# Mutating a minibinder against PhoU

The target is the phosphate-specific transport system accessory protein PhoU from Phycisphaerae.

Target sequence: MSVHFIELLEQLHRRCLNMAALVQAAVEQSSQALLTASVETARVVMDNEGQIDAEEVEIERAAINLLARHQPAATDLRTVFAIVKINSDLERIGDCAFNIAQMIAPLAAAPVELPHDLRIMAETTLKQVGDTTRCLANRDPVLANQVCRGDDVVDALYHQIYQDMQTGMAQNKDRVASDLAFIMVAKNLERIADHCTNIAEEVVFLVRGQIIRHTHTQE

Starting binder sequence: MITEEELAKILFEELKKRGKEFKIFPGPDGPVISIAAFDKVYDELEEIADKLAEENPEYKELFKEKQIPILAKLYFIYLEYIEEKQ

Folding the sequences together gives this model.
């Protein structure tokens, strides 16, 4: 393994961490926009979507160039592919944050209050994103496994919110638009948590692959 | 230019062709759609919107911009459709 390839691989990982920070900020801002009914905060998220999309493309391009120029061995190839997959899941989380932001203006104009469980769900999902960023940065499989277990809480909140909103729509046709918007926010929050689980699984896979590679080298 | 209602009708017809319909049941508080049925329909709508964008990018842009009004119209189209089948 050349020192130059190792340096390029670490640069690719650092770009992935910067991407995670952009996405975490987008989730934080979309959650804040939801909790405060801030159309202005939601607009900032929507204006910044292009930055996340552009960074995803640049990371993918950097990964392809690294593979084309260096033709790494199987274990290092696997590391590059894991980074590309994590990058793809991060972009999906950014899309979900954008989708939530799009719903803030209609919700702010409606005479309905944010459901309590949806507030809890937004806060829980933001914590999941933060933990995901940290497990990626620190290559921490213990925290990554905690992220995977935490998905059950977000999923349970989605089911409860759906039942409550479905009941509201059935009882009052004037509530259909706002209750659908709340369901859509909850669906996107659940998708964020699901993608966090995918990223956490890749972190566990990366760490286990490093242990196996280290064992092979010593033999 | 296509309207929100026209797009909702296109989406309804595409969902029917694919066998991905809201299954609506009577409940104590009114009509009920299960979460599993809702999730399947919602995921299929994203696929339909992507396919429509291949030929008509403005349909996908309208769906993104006006998602909630379009979904609300789709919900009422399904309620009316179920009543007519009875």
């Amino acid at each position: 393994m050349s020192v130059h390839f190792i340096e390029l691989l670490e640069q690719l990982h650092r770009r992935c961490l910067n991407m995670a920070a952009l996405v975490q900020a987008a989730v934080e801002q979309s959650s804040q926009a939801l909790l405060t009914a801030s159309v202005e905060t939601a607009r900032v998220v929507m204006d910044n979507e292009g930055q996340i999309d552009a960074e995803e493309v640049e990371i993918e391009r950097a990964a392809i160039n690294l593979l084309a120029r260096h033709q790494p061995a199987a274990t290092d190839l696997r590391t590059v592919f894991a980074i590309v997959k994590i990058n793809s899941d991060l972009e999906r989380i950014g899309d979900c944050a954008f989708n939530i932001a799009q719903m803030i203006a209609p919700l702010a104009a409606a005479p309905v209050e944010l459901p309590h469980d949806l507030r809890i769900m937004a806060e829980t999902t933001l914590k999941q994103v933060g933990d995901t960023t940290r497990c990626l940065a620190n290559r921490d499989p213990v925290l990554a496994n905690q992220v995977c277990r935490g998905d059950d809480v977000v999923d349970a909140l989605y089911h409860q919110i759906y039942q409550d909103m479905q009941t509201g729509m059935a009882q009052n046709k004037d509530r259909v638009a706002s209750d659908l918007a709340f369901i859509m926010v909850a669906k996107n929050l659940e998708r964020i948590a699901d993608h966090c689980t995918n990223i956490a699984e890749e972190v566990v896979f990366l760490v286990r692959g490093q242990i196996i590679r280290h064992t092979h080298t010593q033999e | 230019m296509i309207t929100e209602e026209e797009l909702a009708k296109i989406l309804f017809e595409e969902l029917k062709k694919r066998g991905k319909e809201f299954k609506i049941f009577p409940g104590p508080d009114g009509p009920v759609i299960s979460i599993a049925a809702f999730d399947k329909v919602y995921d299929e709508l994203e696929e339909i919107a992507d396919k429509l964008a291949e030929e008509n990018p403005e349909y996908k842009e309208l769906f993104k911009e006006k998602q909630i009004p379009i979904l609300a119209k789709l919900y009422f189209i399904y309620l009316e459709y179920i009543e007519e089948k009875q």

Every structure and binding effect described here is computed rather than measured.

## D39E

The binder's Asp39 packs against and hydrogen-bonds to target Tyr158, and forms a salt bridge with target Lys187. What does lengthening it with D39E do?

Predicted affinity is about the same, and the starting design remains the current lead. Glutamate keeps these interactions, probably because it offers the same carboxylate, though binder Glu46 loses its salt bridge to target Arg191.

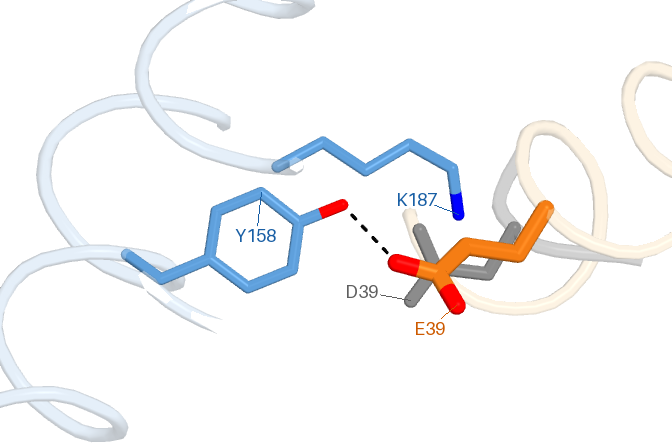
D39E beside target Tyr158 and Lys187, with the old side chain gray, the new one orange and target residues blue. These views use one predicted model apiece and draw its polar contacts as dashes; only those that persist from model to model count as bonds in the text.

## G30N, D43R and E46K

Binder Gly30 grazes target Ala170, while binder Asp43 and Glu46 both pair with target Arg191. How does a design with G30N, D43R and E46K fare?

It comes out far behind in the prediction, with no reliable binding pose. Positive charges facing Arg191 plausibly repel it, although the loop mutation may contribute.

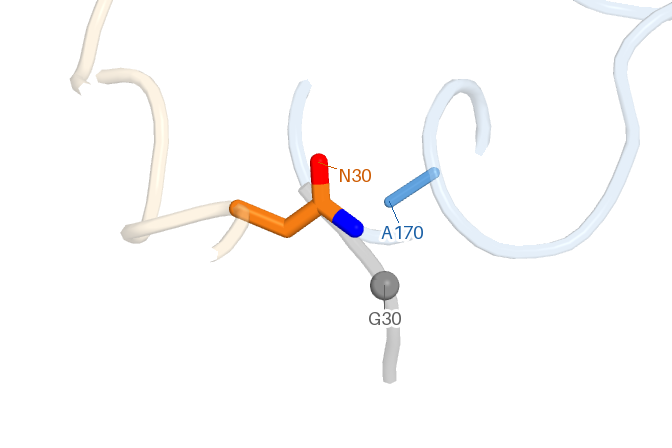
G30N near target Ala170, overlaid on the current lead's pose.

## I35F

Binder Ile35, in helix 2, rests against target Tyr158, His159 and Tyr162. How does I35F suit these aromatic neighbors?

It is predicted to bind worse. Phenylalanine touches the same residues, but binder Pro31 loses its backbone hydrogen bond to target Gln166. The bulkier ring may nudge the preceding loop aside.

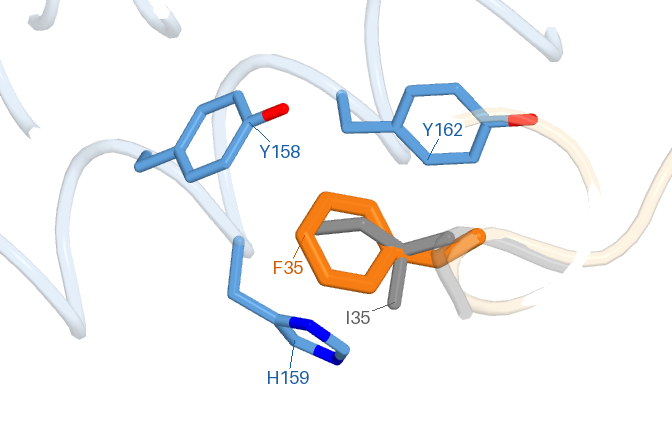
I35F among target Tyr158, His159 and Tyr162.

## Y42R

Binder Tyr42 lies against target Met184, Lys187 and Arg191. What follows from Y42R?

The mutation is expected to reduce affinity sharply, and no credible pose emerges. It probably both removes the ring's packing and puts a positive charge beside two others.

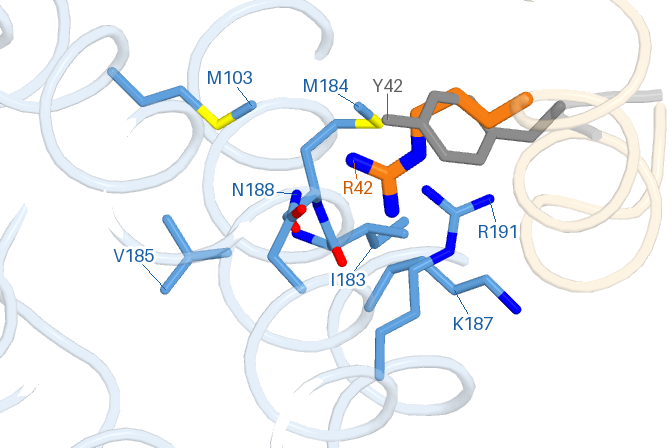
Y42R overlaid on the current lead's pose, near target Met184, Lys187 and Arg191.

## D29L, I33E and I68F

In the binder's loop, Asp29 touches target Thr167 and hydrogen-bonds to Gln171, while Ile33's backbone bonds to target Tyr162 and Gln166. Binder Ile68 packs against target Met103, Ala177, Ala181 and Met184. What do D29L, I33E and I68F do together?

Predicted affinity is much lower, and the binder's placement becomes uncertain. Leucine cannot make aspartate's hydrogen bond and phenylalanine may crowd its site, but no mutation can be singled out.

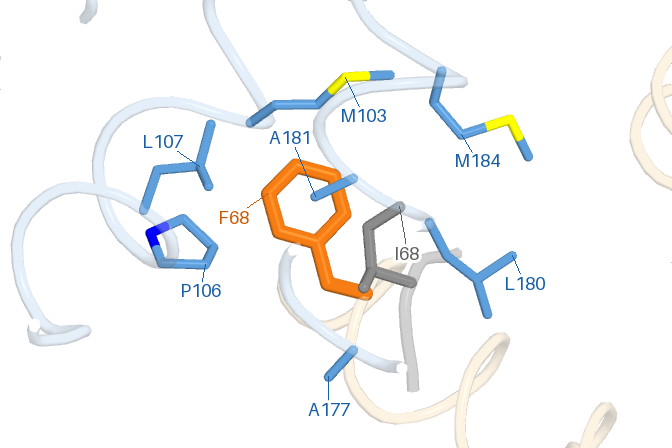
I68F amid target Met103, Ala177, Ala181 and Met184.

## E46D

Binder Glu46 reaches target Arg191 through a salt bridge. What happens when E46D shortens it?

Predicted binding is essentially unchanged, so the current lead stays. Aspartate makes no lasting target contact, suggesting that this bridge is dispensable while binder Asp43 still pairs with Arg191.

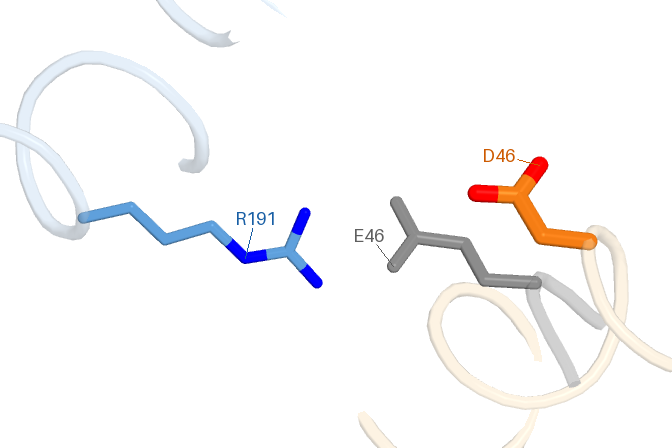
E46D near target Arg191.

## D43P

Binder Asp43 meets target Arg191 from within helix 2. What is the effect of D43P?

It is predicted to weaken binding greatly, leaving no dependable pose. Proline removes the charge and lacks the backbone NH a helix relies on, so lost pairing and distortion could both matter.

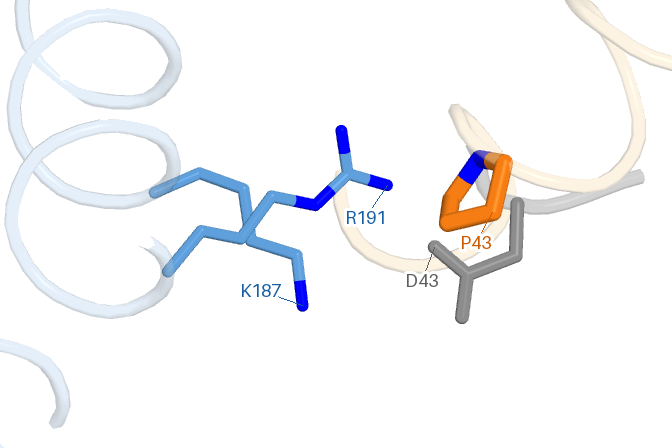
D43P overlaid on the current lead's pose, near target Lys187 and Arg191.

## E65Y, A72T and F76L

In binder helix 3, Glu65 has no stable target contact, Ala72 brushes target Val176 and Leu180, and Phe76 leans on target Lys173 and Val176. Where do E65Y, A72T and F76L leave the design?

It comes out ahead in the prediction and becomes the current lead. Tyr65 packs against target Phe98, Thr72 against target Val176 and Ala177, and Leu76 only against target Lys173. Binder Lys64 also gains target Phe98 and a salt bridge to target Glu49. Broader packing probably helps, though the mutations' separate shares are unknown.

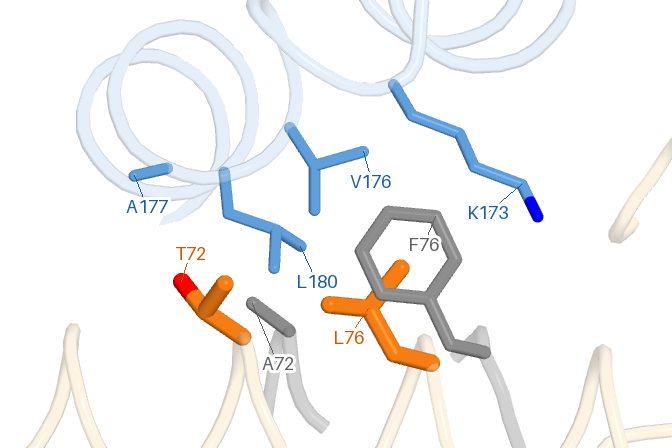
A72T and F76L beside target Lys173, Val176, Ala177 and Leu180.

## I35Y, F38W and K64H

Binder Ile35 sits against target Tyr158, His159 and Tyr162, and binder Phe38 against target Tyr162, Ile183 and Met184. Binder Lys64 engages target Glu49, Phe98 and Gln102. What comes of I35Y, F38W and K64H?

The design is predicted to bind far worse. Tyr35 keeps its neighbors, Trp38 trades target Met184 for Leu180, and His64 lacks the salt bridge. The binder's loop also sheds contacts with target Gln166, Thr167 and Ala170, perhaps displaced by the larger rings.

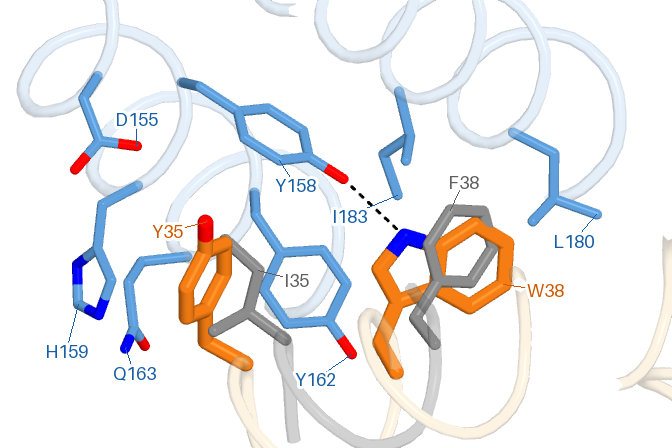
F38W and I35Y near target Tyr158, His159, Tyr162, Leu180 and Ile183.

## I35F

With helix 3 altered, binder Ile35 still touches target Tyr158, His159 and Tyr162. How does I35F behave in this setting?

Predicted affinity is lower. The ring retains those partners, but the binder's loop loses contacts with target Gln166, Thr167 and Ala170, again suggesting crowding.

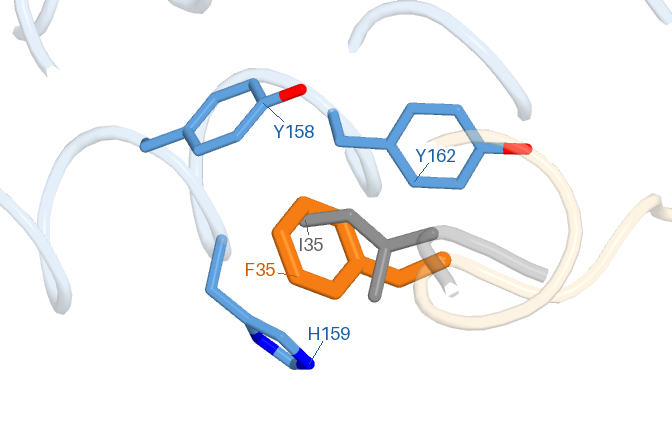
I35F against target Tyr158, His159 and Tyr162.

## Q67M

Binder Gln67 only skims target Asn99, Gln102, Met103 and Met184. What does the less polar Q67M bring?

The design draws level in the prediction, and the mutation is not kept. Methionine finds no steady partner, so one loosely engaged side chain seems to replace another.

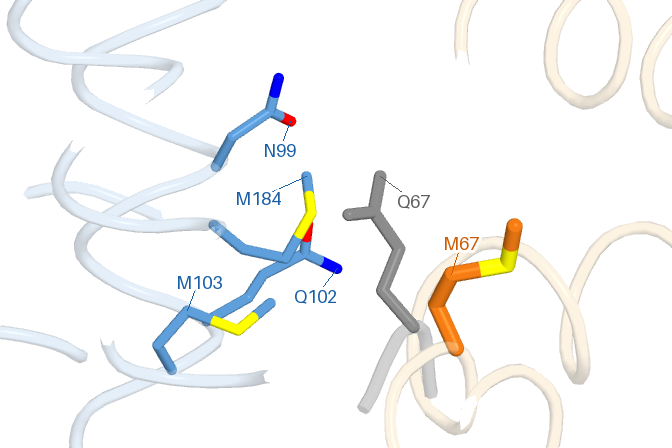
Q67M near target Asn99, Gln102, Met103 and Met184.

## F38L, D43F and K66L

Binder Phe38 packs against target Tyr162, Ile183 and Met184, binder Asp43 pairs with target Arg191, and binder Lys66 just reaches target Gln102. How do F38L, D43F and K66L play out?

Together they are expected to reduce affinity steeply, with no convincing pose. Losing both aromatic packing and a salt bridge from helix 2 is a plausible cause.

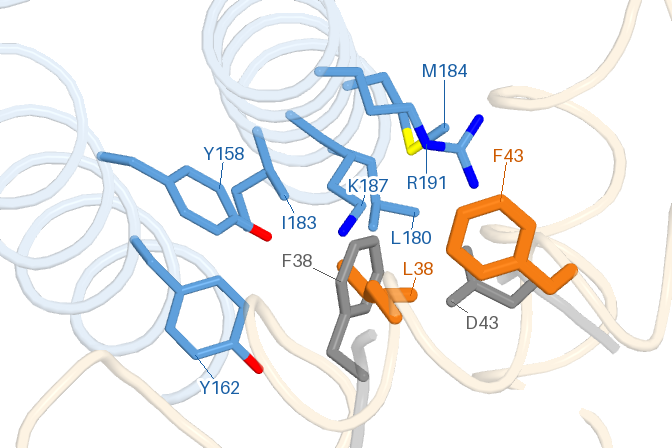
F38L and D43F overlaid on the current lead's pose, near target Tyr162, Ile183, Met184 and Arg191.

## Y75E

Binder Tyr75 covers target Met169 and Val176. What does Y75E do here?

The design falls far behind in the prediction and has no trustworthy pose. A carboxylate is likely a poor substitute for a ring on this hydrophobic patch.

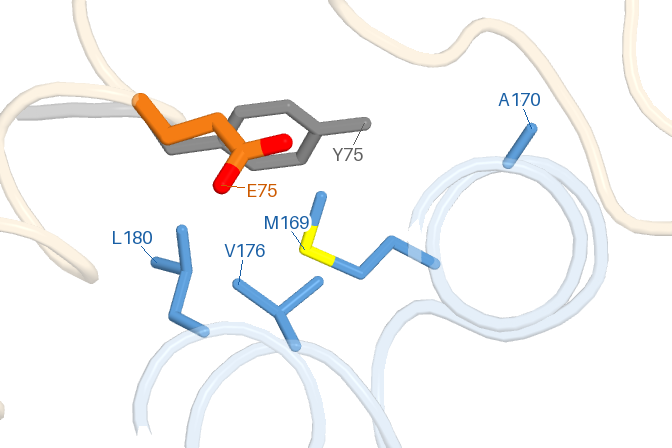
Y75E overlaid on the current lead's pose, near target Met169 and Val176.

## I68L

Binder Ile68 nestles among target Met103, Ala177, Ala181 and Met184. What happens when I68L moves the branch point of its side chain?

This is predicted to strengthen binding, and the design becomes the current lead. Leucine keeps target Met103 and Ala181, exchanging Ala177 and Met184 for Pro106 and Leu180. Binder Tyr65 now reaches target Met46, and binder Gln67 hydrogen-bonds to target Asn99 and Gln102, although binder Leu76 loses target Lys173. Leucine's shape probably seats helix 3 more comfortably.

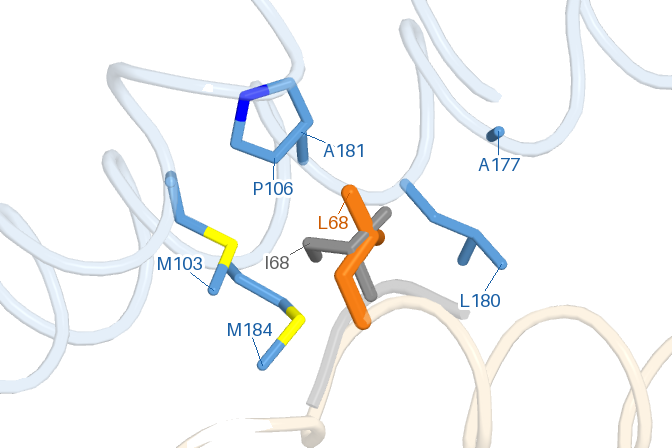
I68L among target Met103, Pro106, Ala177, Leu180, Ala181 and Met184.

## I35F

In the lead carrying Leu68, binder Ile35 still lies against target Tyr158, His159 and Tyr162. What does I35F do now?

It is predicted to weaken binding. Phenylalanine keeps those contacts, while binder Pro31 leaves target Ala170 and binder Ile33 loses its hydrogen bond to target Gln166. Extra bulk again appears to disturb the loop.

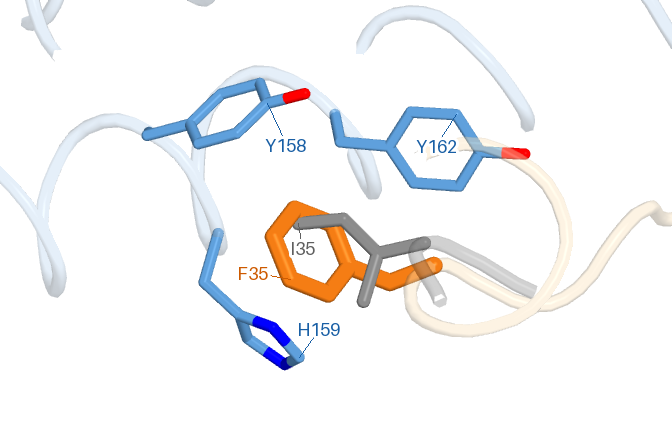
I35F beside target Tyr158, His159 and Tyr162.

## F38M, D43T and Y65H

Binder Phe38 touches target Tyr162 and Ile183, binder Asp43 pairs with target Arg191, and binder Tyr65 rests on target Met46 and Phe98. What results from F38M, D43T and Y65H?

Predicted affinity is far lower. Met38 retains only target Tyr162, Thr43 has no steady partner, and His65 merely grazes target Phe98 and Gln102. These losses probably add up, but their individual weights are unclear.

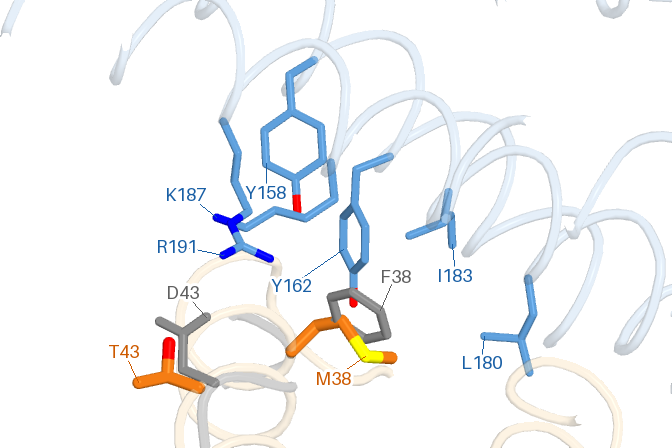
F38M and D43T near target Tyr162, Ile183, Lys187 and Arg191.

## What PhoU asks of a binder

The best design carries E65Y, I68L, A72T and F76L. It is predicted to bind far better than the start, with a confidently modelled interface.

Final binder sequence: MITEEELAKILFEELKKRGKEFKIFPGPDGPVISIAAFDKVYDELEEIADKLAEENPEYKELFKYKQLPILTKLYLIYLEYIEEKQ

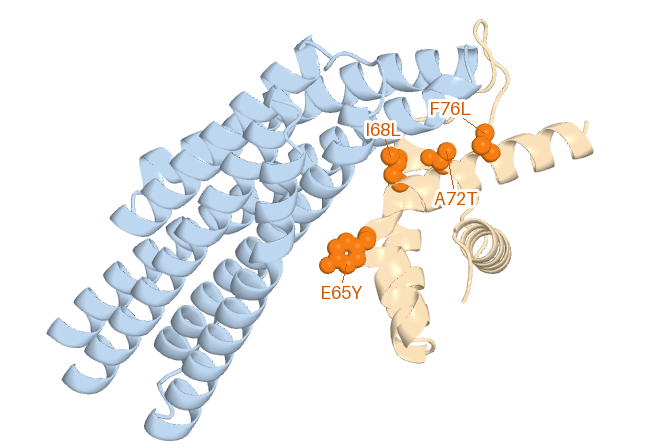
The final complex, with the target pale blue, the binder pale orange and side chains that differ from the start as orange spheres.

On binder helix 2, the predictions favor compact Ile35 against the target's aromatic cluster and Tyr42 over target Met184, Lys187 and Arg191. They also favor keeping Phe38 and acidic Asp43, though the evidence for these is less direct. Binder position 39 accepts either acid, and position 46 can spare its salt bridge.

On binder helix 3, they favor Leu68 in the hydrophobic site around target Met103 and Leu180, and Tyr75 over target Met169 and Val176. Tyr65 and Thr72 add packing, but are supported only as a group with Leu76.

The predictions argue against aromatic bulk at binder position 35, disturbing the loop's hold on target Gln166, proline within helix 2, positive charge facing target Lys187 and Arg191, and an acid on the Met169 and Val176 patch.